# An antibody Fv against a TerB family protein

A lone phenylalanine sits among the leucines and polar side chains of a mostly helical site on the target, a TerB family tellurite resistance protein from Oscillatoriales. All structures and binding outcomes here come from computer predictions, and none has been measured in the lab.

Target sequence: MLWSEQNKPNVTINQMVNRVITSGKLSRREHLQLTSAILCGKNITDEEQHQINQIFDFLQIRKIKLVDDNYYS

Starting Fv: VH: EVQLVQSGAEVKKPGSSVKVSCKASGGTSKIYLTSWVRQAPGQGLEWMGGIDNVGSLVNYAQKFQGRVTITADESTSTAYMELSSLRSEDTAVYYCARSQFRGGQFNTFSWGQGTLVTVSS VL: NFMLTQPHSVSESPGKTVTISCTRSSGSIGDSNVYWYQQRPGSAPTTVIYRDSNRPSGVPDRFSGSIDSSSNSASLTISGLKTEDEADYYCQSMDGRTLLYVFGGGTKLTVL

Predicted structure:
């Protein structure tokens, strides 16, 4: 039971970054997750760090837009 | 280096509200976090809440939930903290602290000079 | 969430070394970065250690930070104590999932 729940597909930082770059949208929940990952600074690989930096760079130049966690499609 | 300048000291009556501003200059990053921290006379630092540069991430300490409102104006690089229903125990110095996203990290906080809020009848 | 506990006060002579502890009550100290702030009387705090062990520009290398997983604590170590180091020192960490910040209660350092 708990083992099977842990086997559900996980959204890795890589998968989240790829989806966000393609869609151009970052939700509040994802924004929180990425910000927390940087601030905690623990157990992130160099590649994950670079991917998170890419998202924040795109936010700075408005290539990615912040959106609410809602049913917006 | 980021410089933070806060609004001036205030004297308030119980039951009123206060709004403190924190304006940044000298920073170049458009991604940053601002925390609000208070210090009652003779006491330690107490985190009240925080906000990102655009107001997408707003968090409050449970103690202040419902009485504190933290907002940001990205165009002026200014954050605000409003505390309502003031009581005498809210007498404190209120600090803002900002951490810039730089080199892939939120490395250090720069602190404002503090704003004394005195609540007395 | 969790609390950070610091000794109320510590004292030591000039030229000596002092260590200020910061113990996390629940969860692991290693789960989030630890910051240390110095506050002299009448002044705003300033950062002396960020992300566990890094010093901001201008902070002398006699200030160092460390993490001890076995005691679930962080430490600020100040060697070669100077009278100017007399201040209050605060540790700070955060809940990594929610961005809730937690300060320790503070430690008054007296340099005798």
């Amino acid at each position: 039971m708990l083992w099977s729940e842990q086997n559900k597909p996980n959204v890795t930082i890589n998968q989240m970054v790829n989806r966000v770059i393609t869609s151009g949208k970052l939700s509040r929940r994802e924004h929180l997750q990425l910000t927390s990952a940087i601030l905690c600074g623990k157990n992130i690989t160099d590649e994950e760090q670079h991917q998170i930096n890419q998202i924040f760079d795109f936010l700075q130049i408005r290539k990615i837009k912040l959106v609410d966690d809602n049913y917006y499609s | 280096e980021v410089q933070l300048v806060q609004s001036g000291a205030e004297v308030k009556k119980p039951g009123s509200s206060v709004k403190v501003s924190c304006k940044a200059s000298g920073g170049t990053s458009k991604i940053y976090l601002t925390s609000w921290v208070r210090q009652a006379p003779g006491q330690g630092l107490e985190w009240m809440g925080g906000i990102d540069n655009v107001g997408s991430l707003v968090n409050y300490a449970q103690k202040f939930q419902g009485r504190v409102t933290i907002t940001a104006d990205e165009s002026t690089s200014t954050a605000y903290m409003e505390l309502s229903s003031l009581r005498s125990e809210d007498t404190a110095v209120y600090y803002c602290a900002r951490s810039q996203f730089r080199g892939g990290q939120f490395n250090t906080f720069s602190w404002g000079q503090g704003t004394l809020v005195t609540v007395s009848s | 969430n969790f609390m950070l506990t610091q000794p109320h006060s510590v004292s030591e002579s000039p030229g000596k070394t002092v260590t200020i502890s910061c113990t996390r009550s629940s969860g692991s100290i290693g789960d989030s970065n630890v910051y240390w702030y110095q506050q002299r009387p009448g002044s705003a705090p300033t950062t002396v250690i960020y992300r566990d062990s890094n010093r901001p520009s201008g902070v002398p290398d006699r200030f160092s930070g460390s993490i001890d997983s076995s005691s679930n604590s962080a430490s600020l170590t100040i060697s070669g104590l100077k009278t100017e180091d007399e201040a209050d020192y605060y540790c700070q960490s955060m809940d990594g999932r929610t961005l809730l910040y937690v300060f320790g209660g503070g430690t008054k350092l007296t340099v005798l």

Binder residues carry HC for the heavy chain or LC for the light chain and are numbered sequentially along each. Residues without a prefix belong to the target.

That phenylalanine is F56, and in the starting design HC F101 and HC F106 lie against it. HC L33, HC L57 and LC L99 cover the helix bearing L32, T35 and L39, while LC D52 pairs with K42 in the loop that follows. Each variant is made from the running best and compared with it.

## The helical face and its rim

According to the structural model, HC G55L + HC F101Y + LC D52T decreases binding to the target. The changes enlarge a glycine near R28, add a hydroxyl to the ring lying on I38, N53 and F56, and remove the charge that pairs with K42. The variant cannot be placed reliably, so the lost salt bridge is only one possible cause.

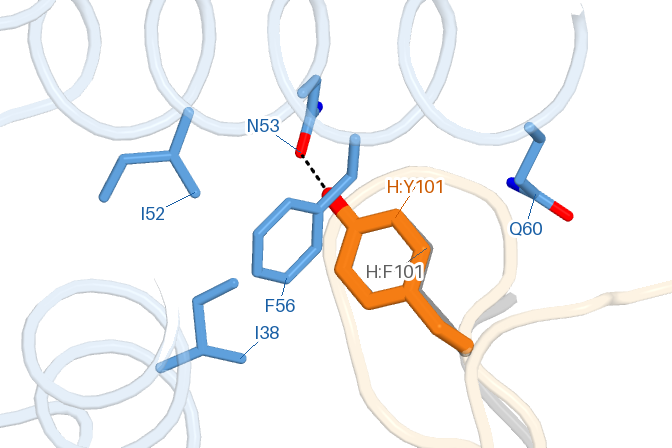
HC F101Y beside I38, N53 and F56, with the old side chain gray, the new one orange and target residues blue. These views use one predicted model apiece and draw its polar contacts as dashes; some don't hold up in repeat predictions, and the text doesn't count them.

In the presence of HC K30T + HC S56G, predicted binding appears diminished. HC position 30 only grazes Q60 with either side chain. In CDR-H2, glycine gives up the serine's hydrogen bond to H31, and a new backbone bond from HC G55 to R28 apparently does not compensate.

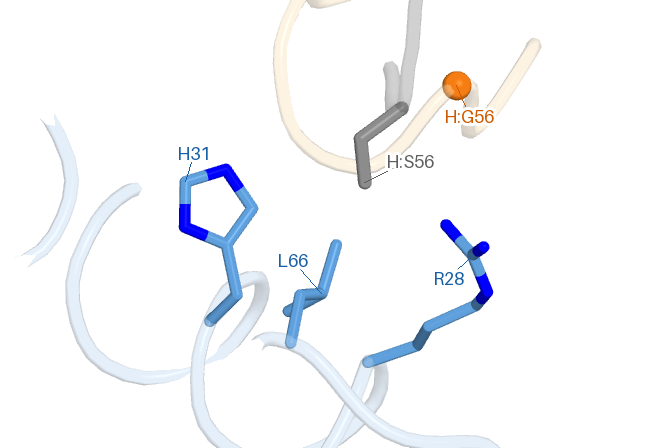
HC S56G near R28, H31 and L66.

The modelled binding outlook for HC G55E + HC L57K is strongly negative. HC L57 rests on H31, L32 and T35, and lysine would bring a charge into that partly nonpolar patch. Glutamate also removes a glycine's flexibility from the same loop. No dependable complex emerges to distinguish these explanations.

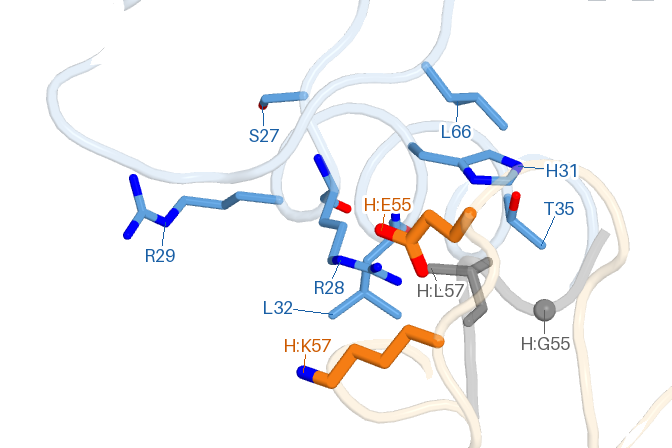
HC G55E + HC L57K laid onto the earlier pose, near R28, H31, L32 and T35.

For LC L99Y, the predicted outcome is a large loss of affinity. This CDR-L3 leucine fits against L32, T35 and S36, whereas the tyrosine variant has no clear placement. A longer, rigid ring with a polar tip probably fits poorly so close to the helix.

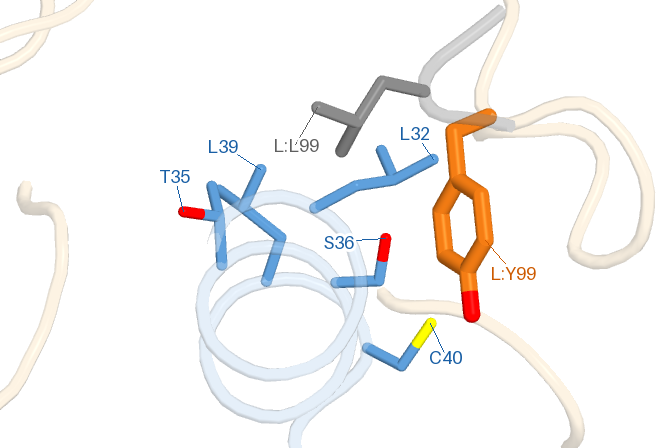
LC L99Y overlaid on the earlier pose, with L32, T35, S36 and L39.

## CDR-H3 and the edge near Q60

According to the model, HC V54S + HC F106I + LC S32D sharply decreases binding. HC F106 spans T35, I38, L39 and F56, while HC V54 only brushes L66 and LC S32 skims C40 and K42. Losing the central ring is the likeliest cause, but the changes come together and the new pose is uncertain.

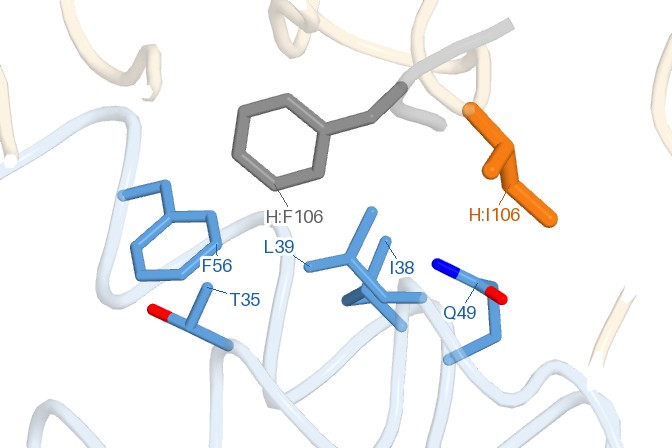
HC F106I laid onto the earlier pose, among T35, I38, L39 and F56.

With HC G104T present, computed binding appears weaker. The glycine's backbone hydrogen bonds to Q49, and the variant has no trustworthy pose. A branched threonine may resist the loop shape that this bond requires.

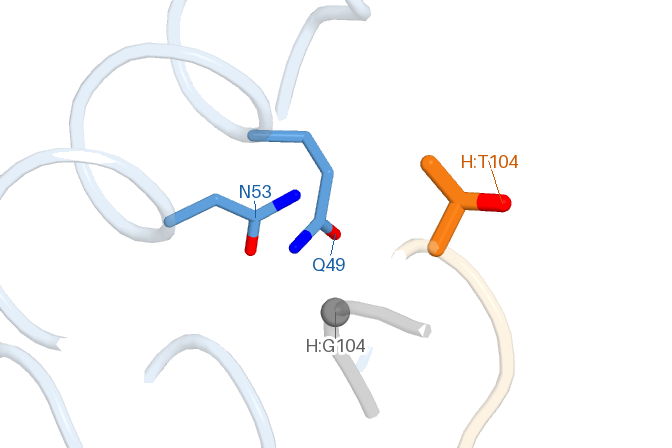
HC G104T superimposed on the earlier pose, beside Q49 and N53.

The predicted binding outlook for HC K30F is negative. This CDR-H1 lysine hardly reaches Q60, and the variant's placement is unresolved, so contacts do not explain the loss. The starting design remains the running best.

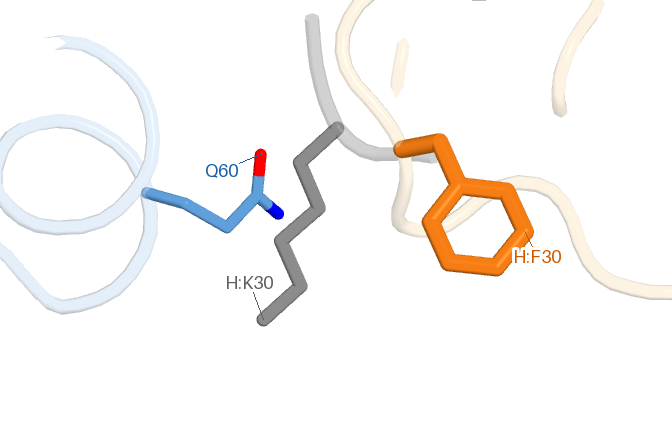
HC K30F next to Q60.

## Around T35, F56 and D57

For HC D52F, the predicted outcome is a gain of affinity. The CDR-H2 aspartate only brushes H31, but phenylalanine reaches both T35 and F56, plausibly covering nonpolar surface that suits a carboxylate poorly. HC V54 now meets F56 and L59 and makes a backbone hydrogen bond to H31.

Some contacts go in exchange: HC S56 loses H31, HC L33 loses L39 and HC F106 loses T35. This variant becomes the running best.

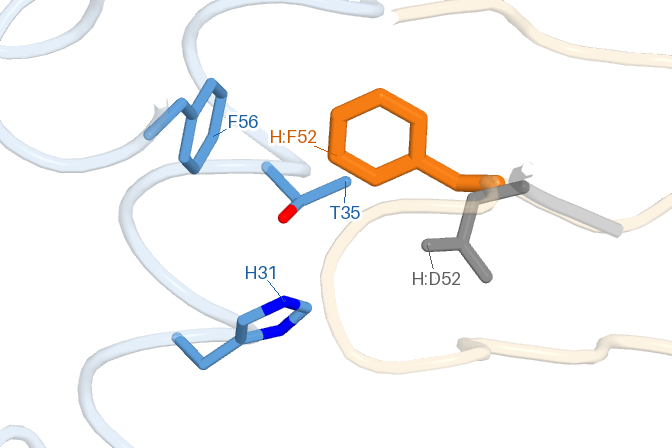
HC D52F with H31, T35 and F56, the old binder laid onto the new pose.

According to the structural model, LC R97S leaves binding essentially unaffected. Neither side chain holds a steady contact with the target, and HC I31 slips off Q60 at little apparent cost. The change is not kept.

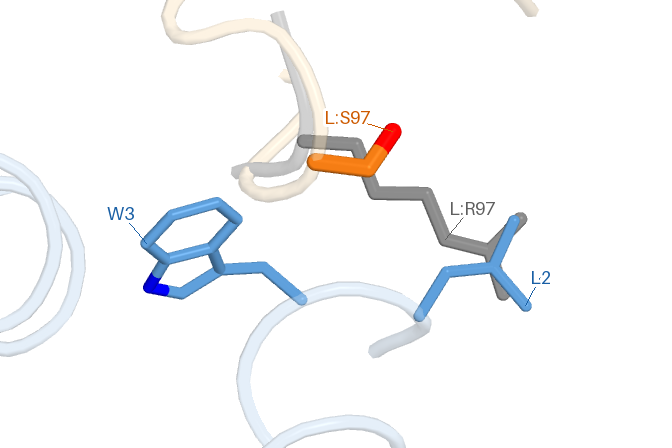
LC R97S with target residues L2 and W3.

In the presence of HC I31Y, modelled binding appears diminished. Tyrosine keeps the isoleucine's contacts with F56 and Q60 and adds hydrogen bonds to the D57 side chain and the backbone of F56 and D57. HC K30 gains a salt bridge to D57 but loses its backbone bond to Q60, and HC V54 also leaves Q60. These contacts do not clearly explain the decline, a reminder that added bonds need not improve a prediction.

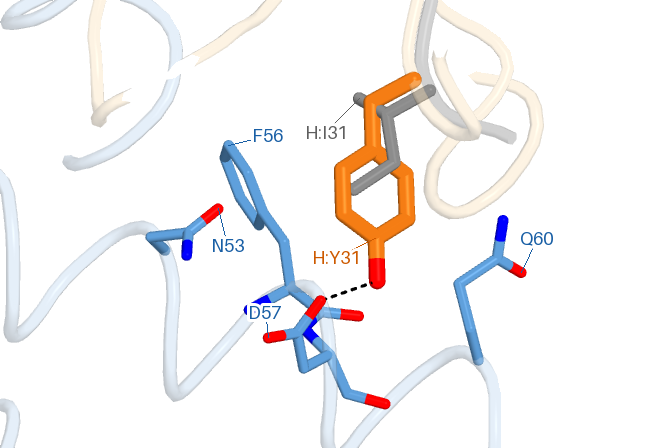
HC I31Y beside N53, F56, D57 and Q60.

The computed binding outlook for HC F52Y + HC L57F is strongly negative. HC Y52 hydrogen bonds to H31 and T35 but no longer touches F56. HC F57 keeps L32 while trading H31 and T35 for M1, W3 and R28. HC V54 loses both F56 and its bond to H31, suggesting that the bulkier pair draws CDR-H2 out of position.

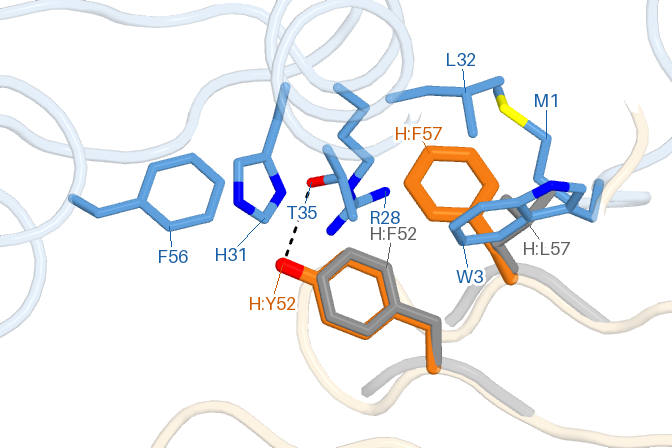
HC F52Y + HC L57F near W3, H31, L32, T35 and F56, the old binder laid onto the new pose.

## The helix from N53 to Q60

For HC I31Y + HC V58T + HC F101Y, the predicted outcome is a large gain of affinity. HC Y31 lies along N53, F56 and Q60, hydrogen bonding to D57 and the backbone of N53. HC Y101 leaves F56, keeps I38 and N53, and adds a hydrogen bond to N53. HC T58, like the valine before it, has no steady contact. Elsewhere HC K30 pairs with D57 and HC L33 regains L39.

Tyrosine offers both a ring and a hydroxyl to this partly polar helix. Since HC I31Y alone is unfavorable, the two tyrosines may work together around N53, though a role for HC T58 cannot be excluded. All three changes enter the running best.

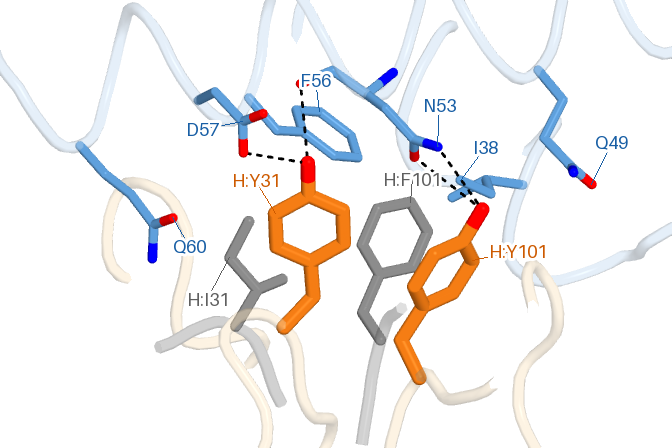
HC I31Y + HC F101Y with I38, N53, F56, D57 and Q60.

According to the model, HC Y31I + LC N33D greatly decreases binding. Isoleucine retains only Q60, and the salt bridge from HC K30 to D57 disappears. In CDR-L1, aspartate keeps the backbone pairing with C40 and gains a salt bridge to K42, but loses the asparagine's side-chain bond to the C40 backbone. Removing the tyrosine plausibly matters, although either change could contribute.

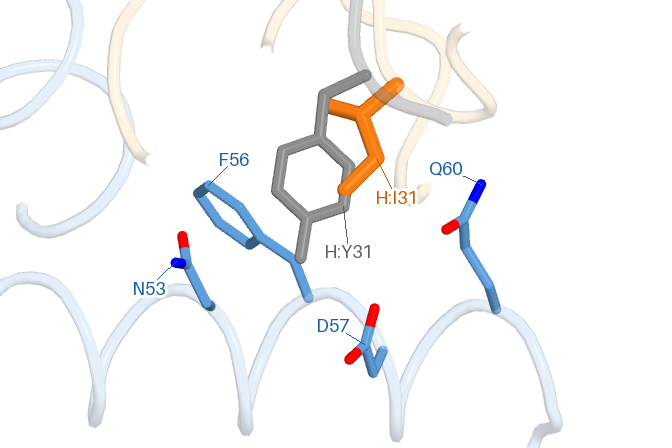
HC Y31I facing N53, F56, D57 and Q60.

With HC K30T + HC Y31F present, predicted binding appears much diminished. Phenylalanine still lies against F56, D57 and Q60 but has no hydroxyl to bond with N53 or D57, and threonine cannot form the lysine's salt bridge. Both polar links to D57 vanish together, and ring packing alone seems unable to replace them.

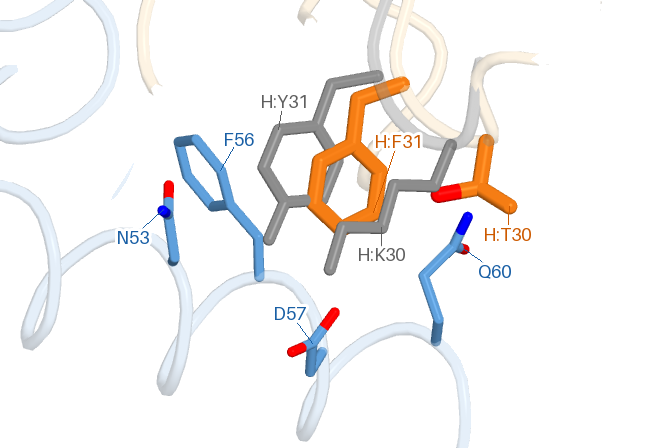
HC K30T + HC Y31F alongside N53, F56, D57 and Q60.

## From T35 to C40, and the D57 rim

The modelled binding outlook for HC F52L + LC R97S is strongly negative. Leucine still touches T35 and F56, but HC Y31 shifts away from N53 and HC K30 loses its bond to Q60. LC position 97 makes only glancing contacts either way. Because LC R97S is about neutral alone in an earlier background, the loss of the HC F52 ring is the likelier cause.

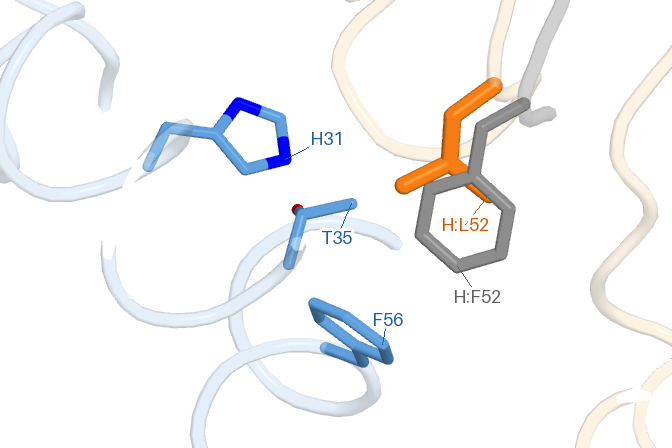
HC F52L with H31, T35 and F56.

For HC L33F + LC G96S, the predicted outcome is a gain of affinity. HC F33 keeps the contact with L39 using a larger side chain, and LC S96 settles against C40, which glycine only skims. HC N59 gains a hydrogen bond to R28 and contact with L32, while LC S32 exchanges its backbone bond to K42 for packing against C40. A closer fit at the end of this helix may explain the gain, though neither change is tested alone. Both join the running best.

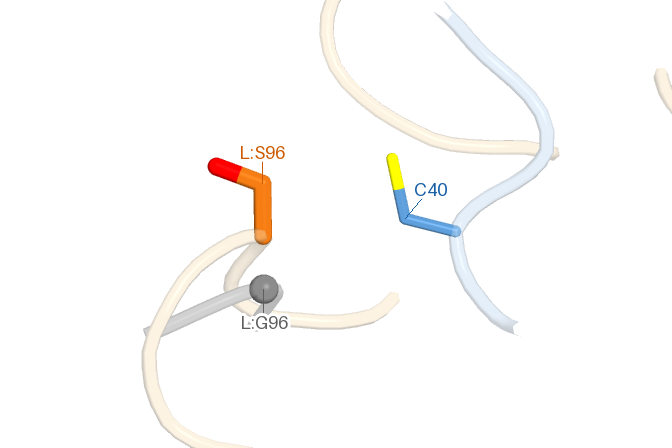
LC G96S next to C40.

According to the structural model, HC K30T leaves binding about the same. Threonine loses the salt bridge to D57 but keeps the backbone hydrogen bond to Q60. The bridge therefore looks dispensable here, which points to the missing hydroxyl as the main problem in HC K30T + HC Y31F. The running best keeps its lysine.

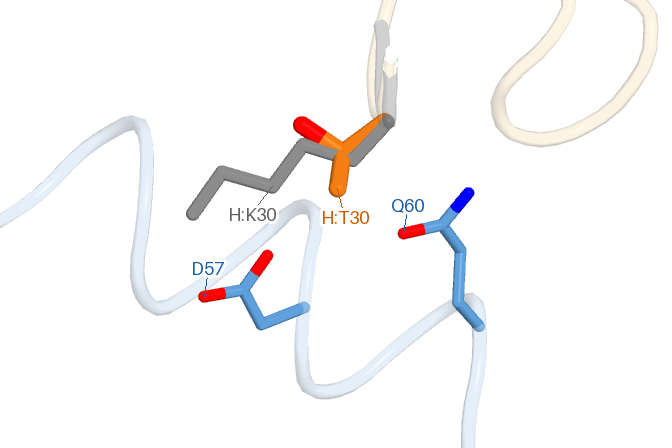
HC K30T near D57 and Q60.

## The whole interface

The best design overall carries HC I31Y + HC L33F + HC D52F + HC V58T + HC F101Y + LC G96S. It is predicted to bind far better than the starting Fv, and its interface is modelled with confidence.

Final Fv: VH: EVQLVQSGAEVKKPGSSVKVSCKASGGTSKYYFTSWVRQAPGQGLEWMGGIFNVGSLTNYAQKFQGRVTITADESTSTAYMELSSLRSEDTAVYYCARSQYRGGQFNTFSWGQGTLVTVSS VL: NFMLTQPHSVSESPGKTVTISCTRSSGSIGDSNVYWYQQRPGSAPTTVIYRDSNRPSGVPDRFSGSIDSSSNSASLTISGLKTEDEADYYCQSMDSRTLLYVFGGGTKLTVL

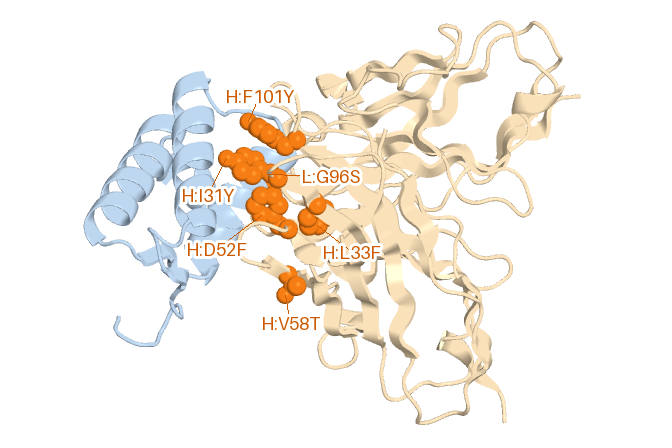
The final complex, with the target pale blue, the binder pale orange and side chains that differ from the start as orange spheres.

The predictions favor a nonpolar, aromatic center: HC F52 across T35 and F56, HC F106 on I38 and L39, and HC F33 on L39. Along the more polar stretch from Q49 to D57, they favor tyrosines at HC 31 and HC 101 together, with hydroxyls that bond to N53 and its neighbors.

Against L32 and T35, the preferred side chains are the leucines HC L57 and LC L99. Glycine suits HC 104 beside Q49. Around C40 and K42, the favored design uses the small polar LC N33 and LC S96 and the acidic LC D52. HC K30T and LC R97S are each tolerated alone, so those positive charges appear optional.

The predictions argue against tyrosine at LC 99, threonine at HC 104, phenylalanine at HC 30, and HC I31Y without its companion changes. With less certainty, because the evidence comes from combined changes, they also discourage charge or a ring at HC 57, replacing HC F52 or HC F106, and removing the hydroxyl of HC Y31.